# Designing an antibody Fv against a DUF3307 domain-containing protein

The target, a DUF3307 domain-containing protein from Actinomycetes (possibly one domain of it): MVFEGFLAHLAGDFLIQSEWMASKKTQRWWPAIVHGLTYTLPFLFITQSPWALAVISGTHIVIDRYRLARYVVWLKNWIAPRGWNPPWAKCTATGYPPEKEPGFAIGLLIVADNTMHLVINSVALTCLV

The starting Fv, numbered sequentially along its heavy (H:) and light (L:) chains, while target residues carry no prefix: VH: EVQLVQSGAEVKKPGASVKVSCKASGYYYYDNLFHWVRQAPGQGLEWMGRIDFDFDTTNYAQKFQGRVTMTRDTSISTAYMELSRLRSDDTAVYYCARYYYFYWGQGTLVTVSS VL: QSVLTQPPSVSEAPRQRVTISCSGSSSYIEKYDIHWYQQLPGKAPKLLIYYNNKRPAGVSDRFSGSKSGTSASLAISGLQSEDEADYYCAALDFDRQTAVFGGGTKLTVL

This is the structural model for those sequences.
Amino acid sequence: MVFEGFLAHLAGDFLIQSEWMASKKTQRWWPAIVHGLTYTLPFLFITQSPWALAVISGTHIVIDRYRLARYVVWLKNWIAPRGWNPPWAKCTATGYPPEKEPGFAIGLLIVADNTMHLVINSVALTCLV
Amino acid sequence: EVQLVQSGAEVKKPGASVKVSCKASGYYYYDNLFHWVRQAPGQGLEWMGRIDFDFDTTNYAQKFQGRVTMTRDTSISTAYMELSRLRSDDTAVYYCARYYYFYWGQGTLVTVSS
Amino acid sequence: QSVLTQPPSVSEAPRQRVTISCSGSSSYIEKYDIHWYQQLPGKAPKLLIYYNNKRPAGVSDRFSGSKSGTSASLAISGLQSEDEADYYCAALDFDRQTAVFGGGTKLTVL
């Protein structure tokens, strides 16, 4: 079930997501909702649980719409030793500080975003089914 | 890559207003701030202000407070800068910039002549 | 009048090294990270150096930056005729989300 959820996530985000969804979902609700709902379609092969499907789609919609992975990235560094925990004011774009090269910071943010979705989906598939 | 495309050059008379647009592409993982900077002919870069797309909040340079309004339209990923009560010394190229000023628009020439 | 002071112009022969300074009050230079921009005639500014001494991808290693005390410096080695441009330093205030630009330096390659 968890491995099938991993494949469903990859299909939803990388095989089904259109360029329109990817480029607009962070600024408008409609593309975010369309993406979240179409992202959830592969999960229908894994479960029919309305609770699990609602969590998977709903969290994906909200996380993508507000780019919530940025806050998780920043927060994990907040507990670091002094000198390694930059203020939010320097990290608003990606959660990483601006001295990180932009392409690298964006790549790490995408990995963090995907990890958040995978963890949430795994909990939903194991606890709400 | 981030691309910032600005509206075309404008000619205005003193006392009028101008509204410059800056449309972003490839932005879904970039920062939420749009900055505006101008450059008078033969002169340096002058920061005007910025707008936060997420919270629709602005911060203007004191020199432009009361004359500048920065807005945004999230449906088309576009920032706007409006400068009112134009004077001849407002003739400049107006730039938008994003991601800690890593990425700049091509600039918009605004000419104020009587 | 600029808070950050740059020389109005510098010149140097091809293949030589030139240094462009950026000085200001101790509170600005020590507190803020300094970025450097190249502006070719008729073009928008292009980032050369960010965060005092870092180069973005695609910028030649002939460009280097440093910050010490009340000043920052941009160094350009192996000068080429295409390096003729205006160069600006900038201090970014992340807390206020503002920037202050230096007055600019015109580089002439003799």

All structures and outcomes were computed, and none was confirmed by experiment.

## Salt bridges and heavy-chain loops

The variant combining H:Asp54 to Ser with L:Asp33 to Asn had a looser predicted grip than the starting baseline. H:Asp54 in CDR-H2 had formed a salt bridge with Arg70, and L:Asp33 in CDR-L1 with Lys90. Neutral side chains cannot form such bridges, but the variant could not be placed reliably, and neither mutation could be blamed individually.

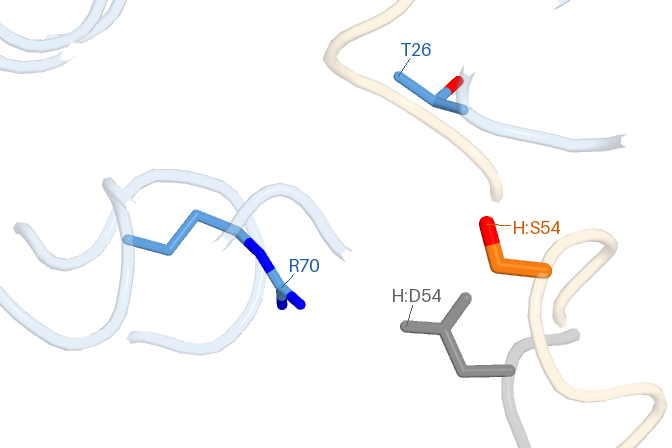
H:Asp54 to Ser near Thr26 and Arg70, with the old side chain gray, the new one orange and target residues blue. These views use one predicted model apiece and draw its polar contacts as dashes; only those that persist from model to model count as bonds in the text.

For H:Tyr30 to His with H:Tyr103 to Leu, the model expected binding to fall. H:Tyr30 in CDR-H1 had hydrogen-bonded to Arg67 through its backbone and rested on Ile106, while H:Tyr103 in CDR-H3 only grazed Pro102. The smaller, polar histidine may have suited Ile106 poorly, though the new pose was too uncertain to tell.

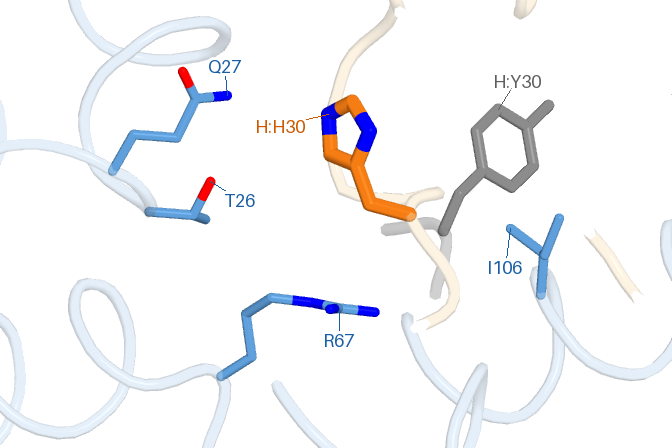
H:Tyr30 to His with Thr26, Gln27, Arg67 and Ile106.

## Aromatic side chains across both chains

With L:Phe94 to Asp, the binder was predicted to hold the target less firmly. This CDR-L3 ring had lain against Ala89, Lys90 and Pro98. No dependable pose emerged, but a short carboxylate would plausibly cover their hydrocarbon surfaces poorly, despite the lysine's positive charge.

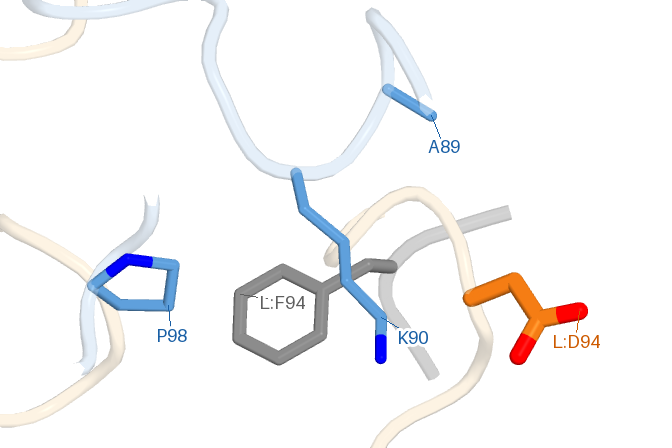
L:Phe94 to Asp with Ala89, Lys90 and Pro98.

As for H:Tyr28 to Arg with H:Tyr100 to Phe, the binder ended up binding worse in the model. H:Tyr28 had covered Ala22, Ser23 and Thr26. H:Tyr100 had touched Ala93 and Pro98 and hydrogen-bonded to the Lys90 backbone. Replacing a ring with a charge, or losing a hydroxyl, could each have cost something, and the unresolved pose favored neither explanation.

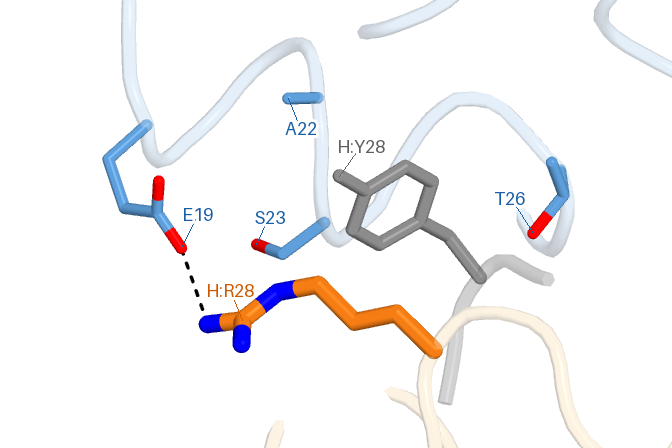
H:Tyr28 to Arg with Glu19, Ala22, Ser23 and Thr26.

Back in CDR-L3, L:Phe94 to Ser weakened predicted binding and left the pose in doubt. Serine is uncharged, so aspartate's charge was probably not the whole problem. Both mutations removed the ring that had spanned Ala89, Lys90 and Pro98.

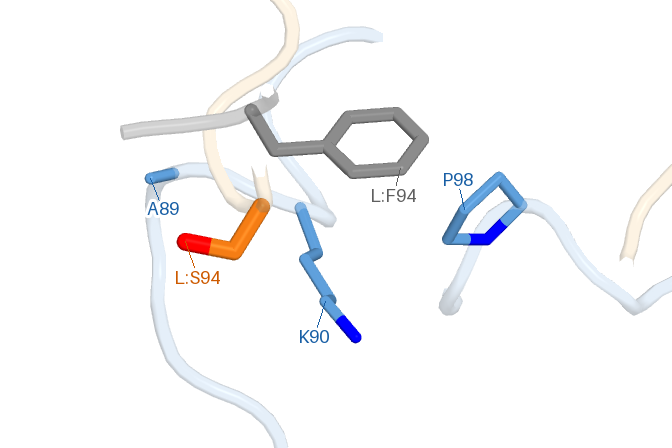
L:Phe94 to Ser, laid onto the baseline's pose, with Ala89, Lys90 and Pro98.

After L:Tyr50 to Val, the computed affinity was lower. This framework tyrosine had leaned on Glu99 in a target loop. Valine may have been too short to reach it, although no trustworthy pose confirmed this.

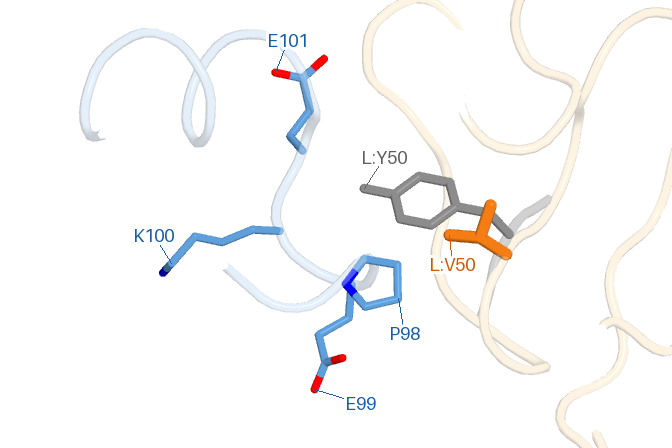
L:Tyr50 to Val, laid onto the baseline's pose, with Pro98, Glu99, Lys100 and Glu101.

The variant pairing H:Tyr30 to Leu with H:Tyr100 to Val had a looser modelled grip, and its placement was uncertain. Leucine could in principle have kept the backbone bond to Arg67 and a nonpolar contact with Ile106. Valine lacked both the ring that had met Ala93 and Pro98 and a polar group for the Lys90 backbone. Their effects could not be separated, and the starting design remained the baseline.

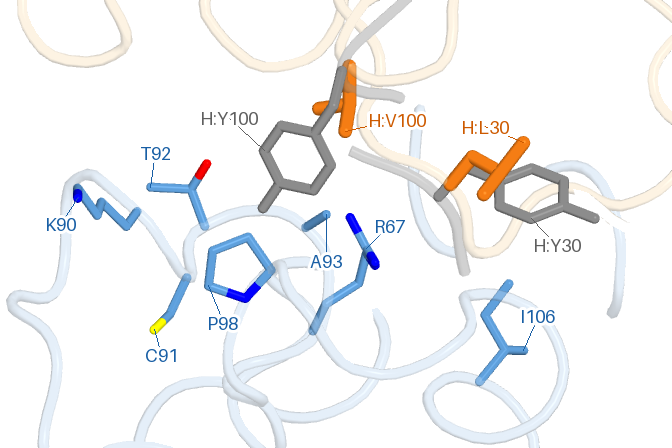
H:Tyr30 to Leu and H:Tyr100 to Val with Arg67, Lys90, Ala93, Pro98 and Ile106.

For L:Phe94 to Tyr, the model expected binding to rise, and this variant became the baseline. Tyrosine met the same Ala89, Lys90 and Pro98, consistent with a preference for a ring here. Its hydroxyl made no identified hydrogen bond, so the contacts did not explain the gain.

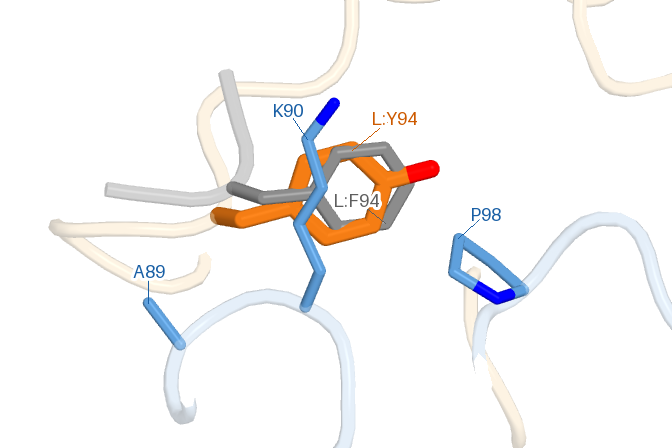
L:Phe94 to Tyr with Ala89, Lys90 and Pro98.

## CDR-H1 and the surface around Arg67

With H:Tyr28 to Ser and H:Asp31 to Trp, the binder was predicted to hold the target far less firmly. In this baseline, H:Tyr28 sat on helical Ala22 and Ser23, and H:Asp31 just brushed Arg67. The pair removed one ring and put a bulky one in place of a small acid. Lost packing or crowding was conceivable, but no reliable pose distinguished them.

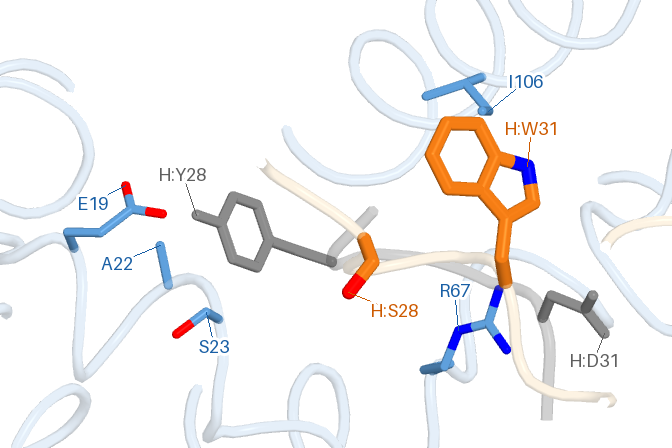
H:Tyr28 to Ser and H:Asp31 to Trp with Glu19, Ala22, Ser23, Arg67 and Ile106.

As for H:Tyr28 to Phe with H:Tyr30 to Gly, the binder ended up with better predicted binding, and both mutations entered the baseline. H:Gly30 kept the backbone bond to Arg67, which needs no side chain. Position 28 left Ala22 and Ser23, and its phenylalanine took over Ile106 from the former H:Tyr30. H:Tyr27 now reached Ala22, and H:Tyr29 settled against Thr26 and Arg67. Glycine may have supplied the room or flexibility for this rearrangement, though neither mutation was tested alone.

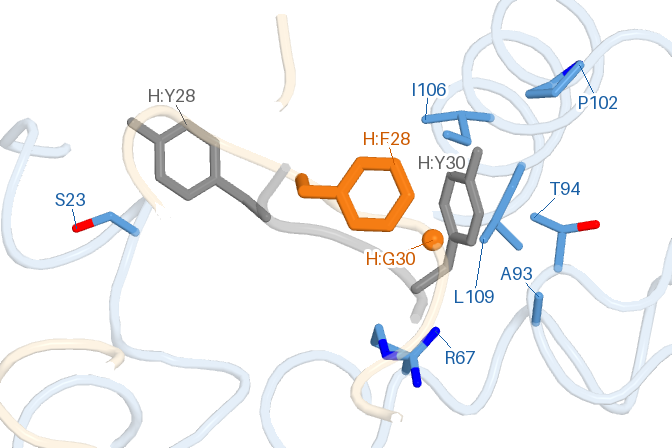
H:Tyr30 to Gly and H:Tyr28 to Phe with Ser23, Arg67, Ala93, Ile106 and Leu109.

Across the two chains, H:Gly30 to Tyr with L:Tyr94 to Leu greatly weakened modelled binding. H:Gly30 had bonded to Arg67, and the restored tyrosine might have competed with H:Phe28 for Ile106. Leucine, though hydrophobic, offered no flat ring to Ala89, Lys90 and Pro98. With the pose unsettled, both explanations remained tentative.

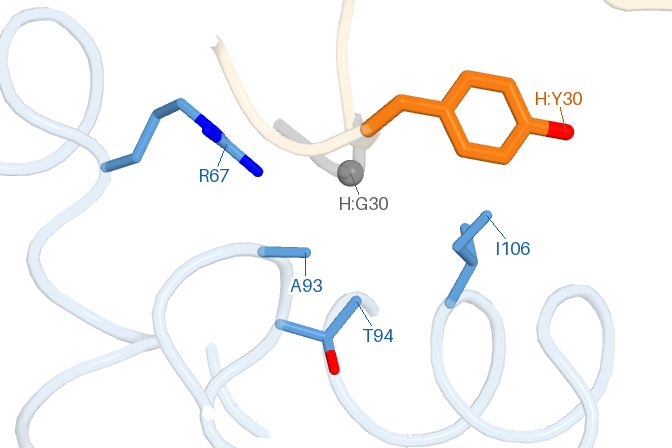
H:Gly30 to Tyr with Arg67, Ala93, Thr94 and Ile106.

After H:Tyr29 to Leu, the predicted affinity was lower, and the baseline stood. Leucine preserved the backbone bond to Arg67 and the contact with Ile110. It lost tyrosine's packing against Thr26, Arg67 and Leu109, along with a hydrogen bond to Asp113. This mixed polar and nonpolar site apparently suited a long ring with a polar tip.

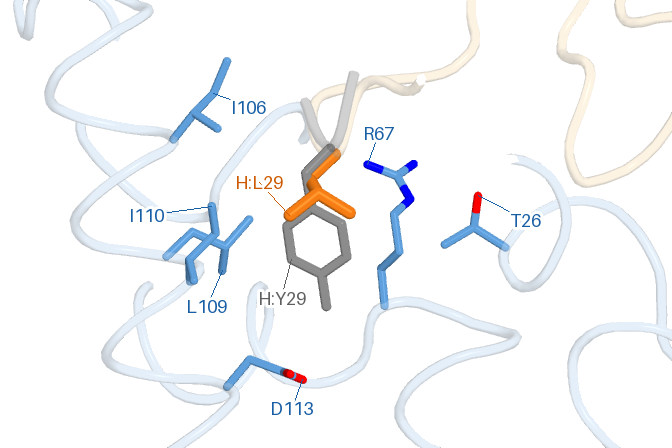
H:Tyr29 to Leu with Thr26, Arg67, Ile106, Leu109, Ile110 and Asp113.

## Around Glu19 to Gln27, and the light-chain edge

The H:Phe53 to Ser variant's computed grip was about the same as the baseline's, and the mutation was not kept. This CDR-H2 ring had only skimmed Gln27, and serine found no steady partner. The H:Tyr29 bond to Asp113 and a salt bridge from H:Asp54 to Arg67 also disappeared, suggesting that neither was essential.

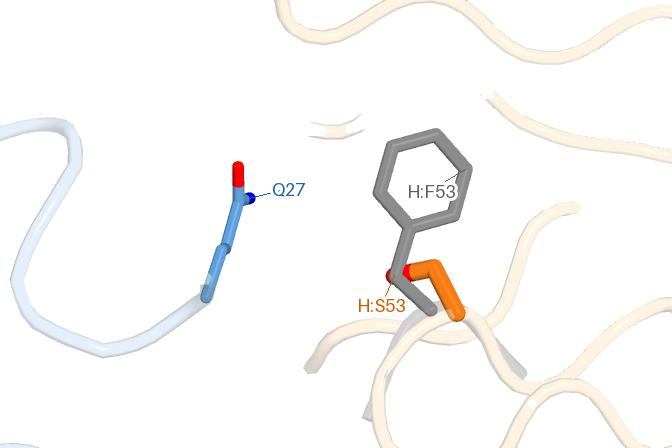
H:Phe53 to Ser with Gln27.

For H:Tyr27 to Ile, the model expected binding to rise, and the mutation joined the baseline. Isoleucine kept the contact with Ala22 and added Glu19, perhaps because a compact, branched side chain fitted this helix better. Framework H:Ser75 gained a backbone hydrogen bond to Lys24, while the bridge from H:Asp54 to Arg67 was lost.

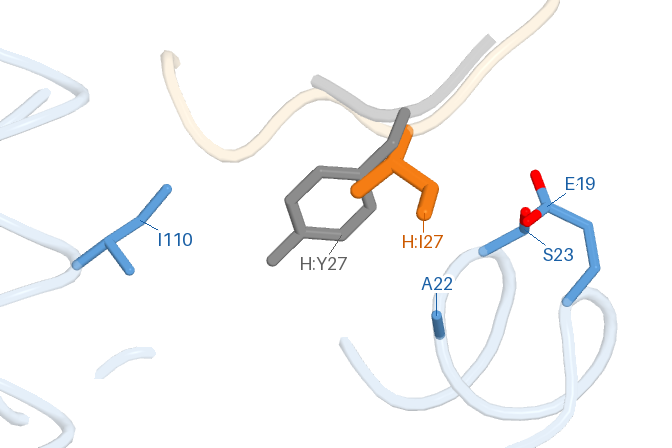
H:Tyr27 to Ile with Glu19, Ala22, Ser23 and Ile110.

With H:Asp54 to Ser and L:Ala57 to Arg, the binder was predicted to hold the target more firmly, and both were kept. By now H:Asp54 only grazed Thr26, Arg65, Arg67 and Arg70. Serine hydrogen-bonded to the Thr26 backbone and, through its own backbone, to Arg65. In CDR-L2, arginine packed against the oppositely charged Glu101, which alanine had scarcely reached.

H:Asn32 gained hydrogen bonds to Thr26 and Gln27, and H:Phe53 settled onto Gln27. Meanwhile H:Ser75 lost Lys24 and Arg28, and H:Ser77 lost its bond to Gln27. Neither mutation could take sole credit. The same serine had appeared in the first variant, so its effect may have depended on the accompanying mutation or on whether the aspartate held a salt bridge.

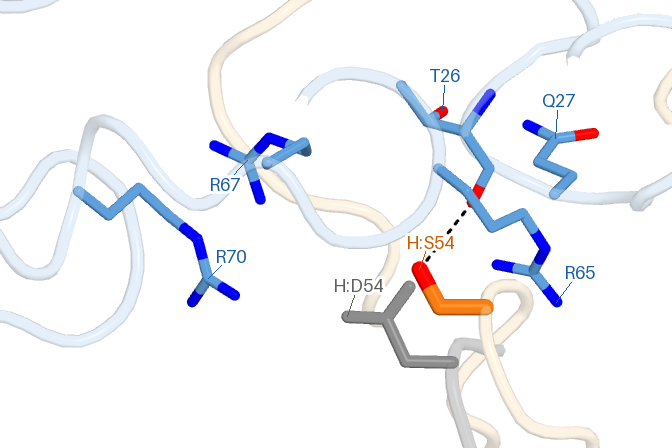
H:Asp54 to Ser with Thr26, Gln27, Arg65, Arg67 and Arg70.

## What the target wants from a binder

That last variant was the best overall, with a confidently modelled interface and far better predicted binding than the start. It carried H:Ile27, H:Phe28, H:Gly30, H:Ser54, L:Arg57 and L:Tyr94.

Final sequence: VH: EVQLVQSGAEVKKPGASVKVSCKASGIFYGDNLFHWVRQAPGQGLEWMGRIDFSFDTTNYAQKFQGRVTMTRDTSISTAYMELSRLRSDDTAVYYCARYYYFYWGQGTLVTVSS VL: QSVLTQPPSVSEAPRQRVTISCSGSSSYIEKYDIHWYQQLPGKAPKLLIYYNNKRPRGVSDRFSGSKSGTSASLAISGLQSEDEADYYCAALDYDRQTAVFGGGTKLTVL

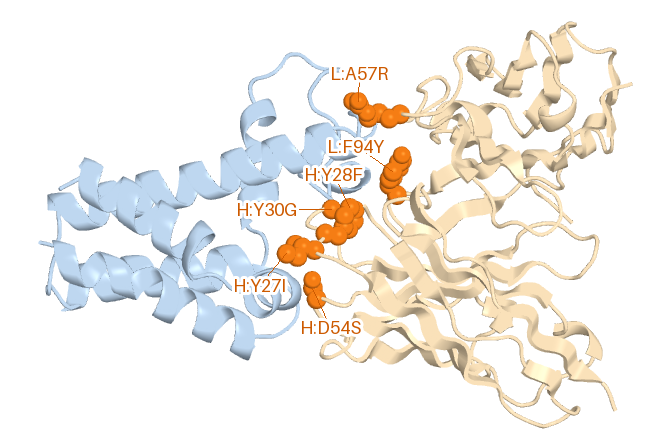
The final complex, with the target pale blue, the binder pale orange and side chains that differ from the start as orange spheres.

In CDR-H1, the predictions favored a branched H:Ile27 against Glu19, Ala22 and Ser23, and aromatic H:Phe28 and H:Tyr29 against Ile106 and Ile110. The backbones of H:Tyr29 and H:Gly30 held Arg67, with glycine favored alongside H:Phe28. Small polar H:Asn32 and H:Ser54 served the Thr26 and Gln27 loop.

Elsewhere, the favored design placed L:Tyr94 over Ala89, Lys90 and Pro98, L:Tyr50 on Glu99, and H:Tyr100 on Ala93. It matched charges with L:Asp33 at Lys90 and L:Arg57 near Glu101, although these and H:Tyr100 were changed only in pairs.

The predictions argued most clearly against small polar residues at L:94 and against shorter aliphatic replacements for L:Tyr50 or H:Tyr29. Paired mutations also cautioned against leucine at L:94, arginine or serine at H:28, tryptophan at H:31, and restoring tyrosine at H:30 beside H:Phe28.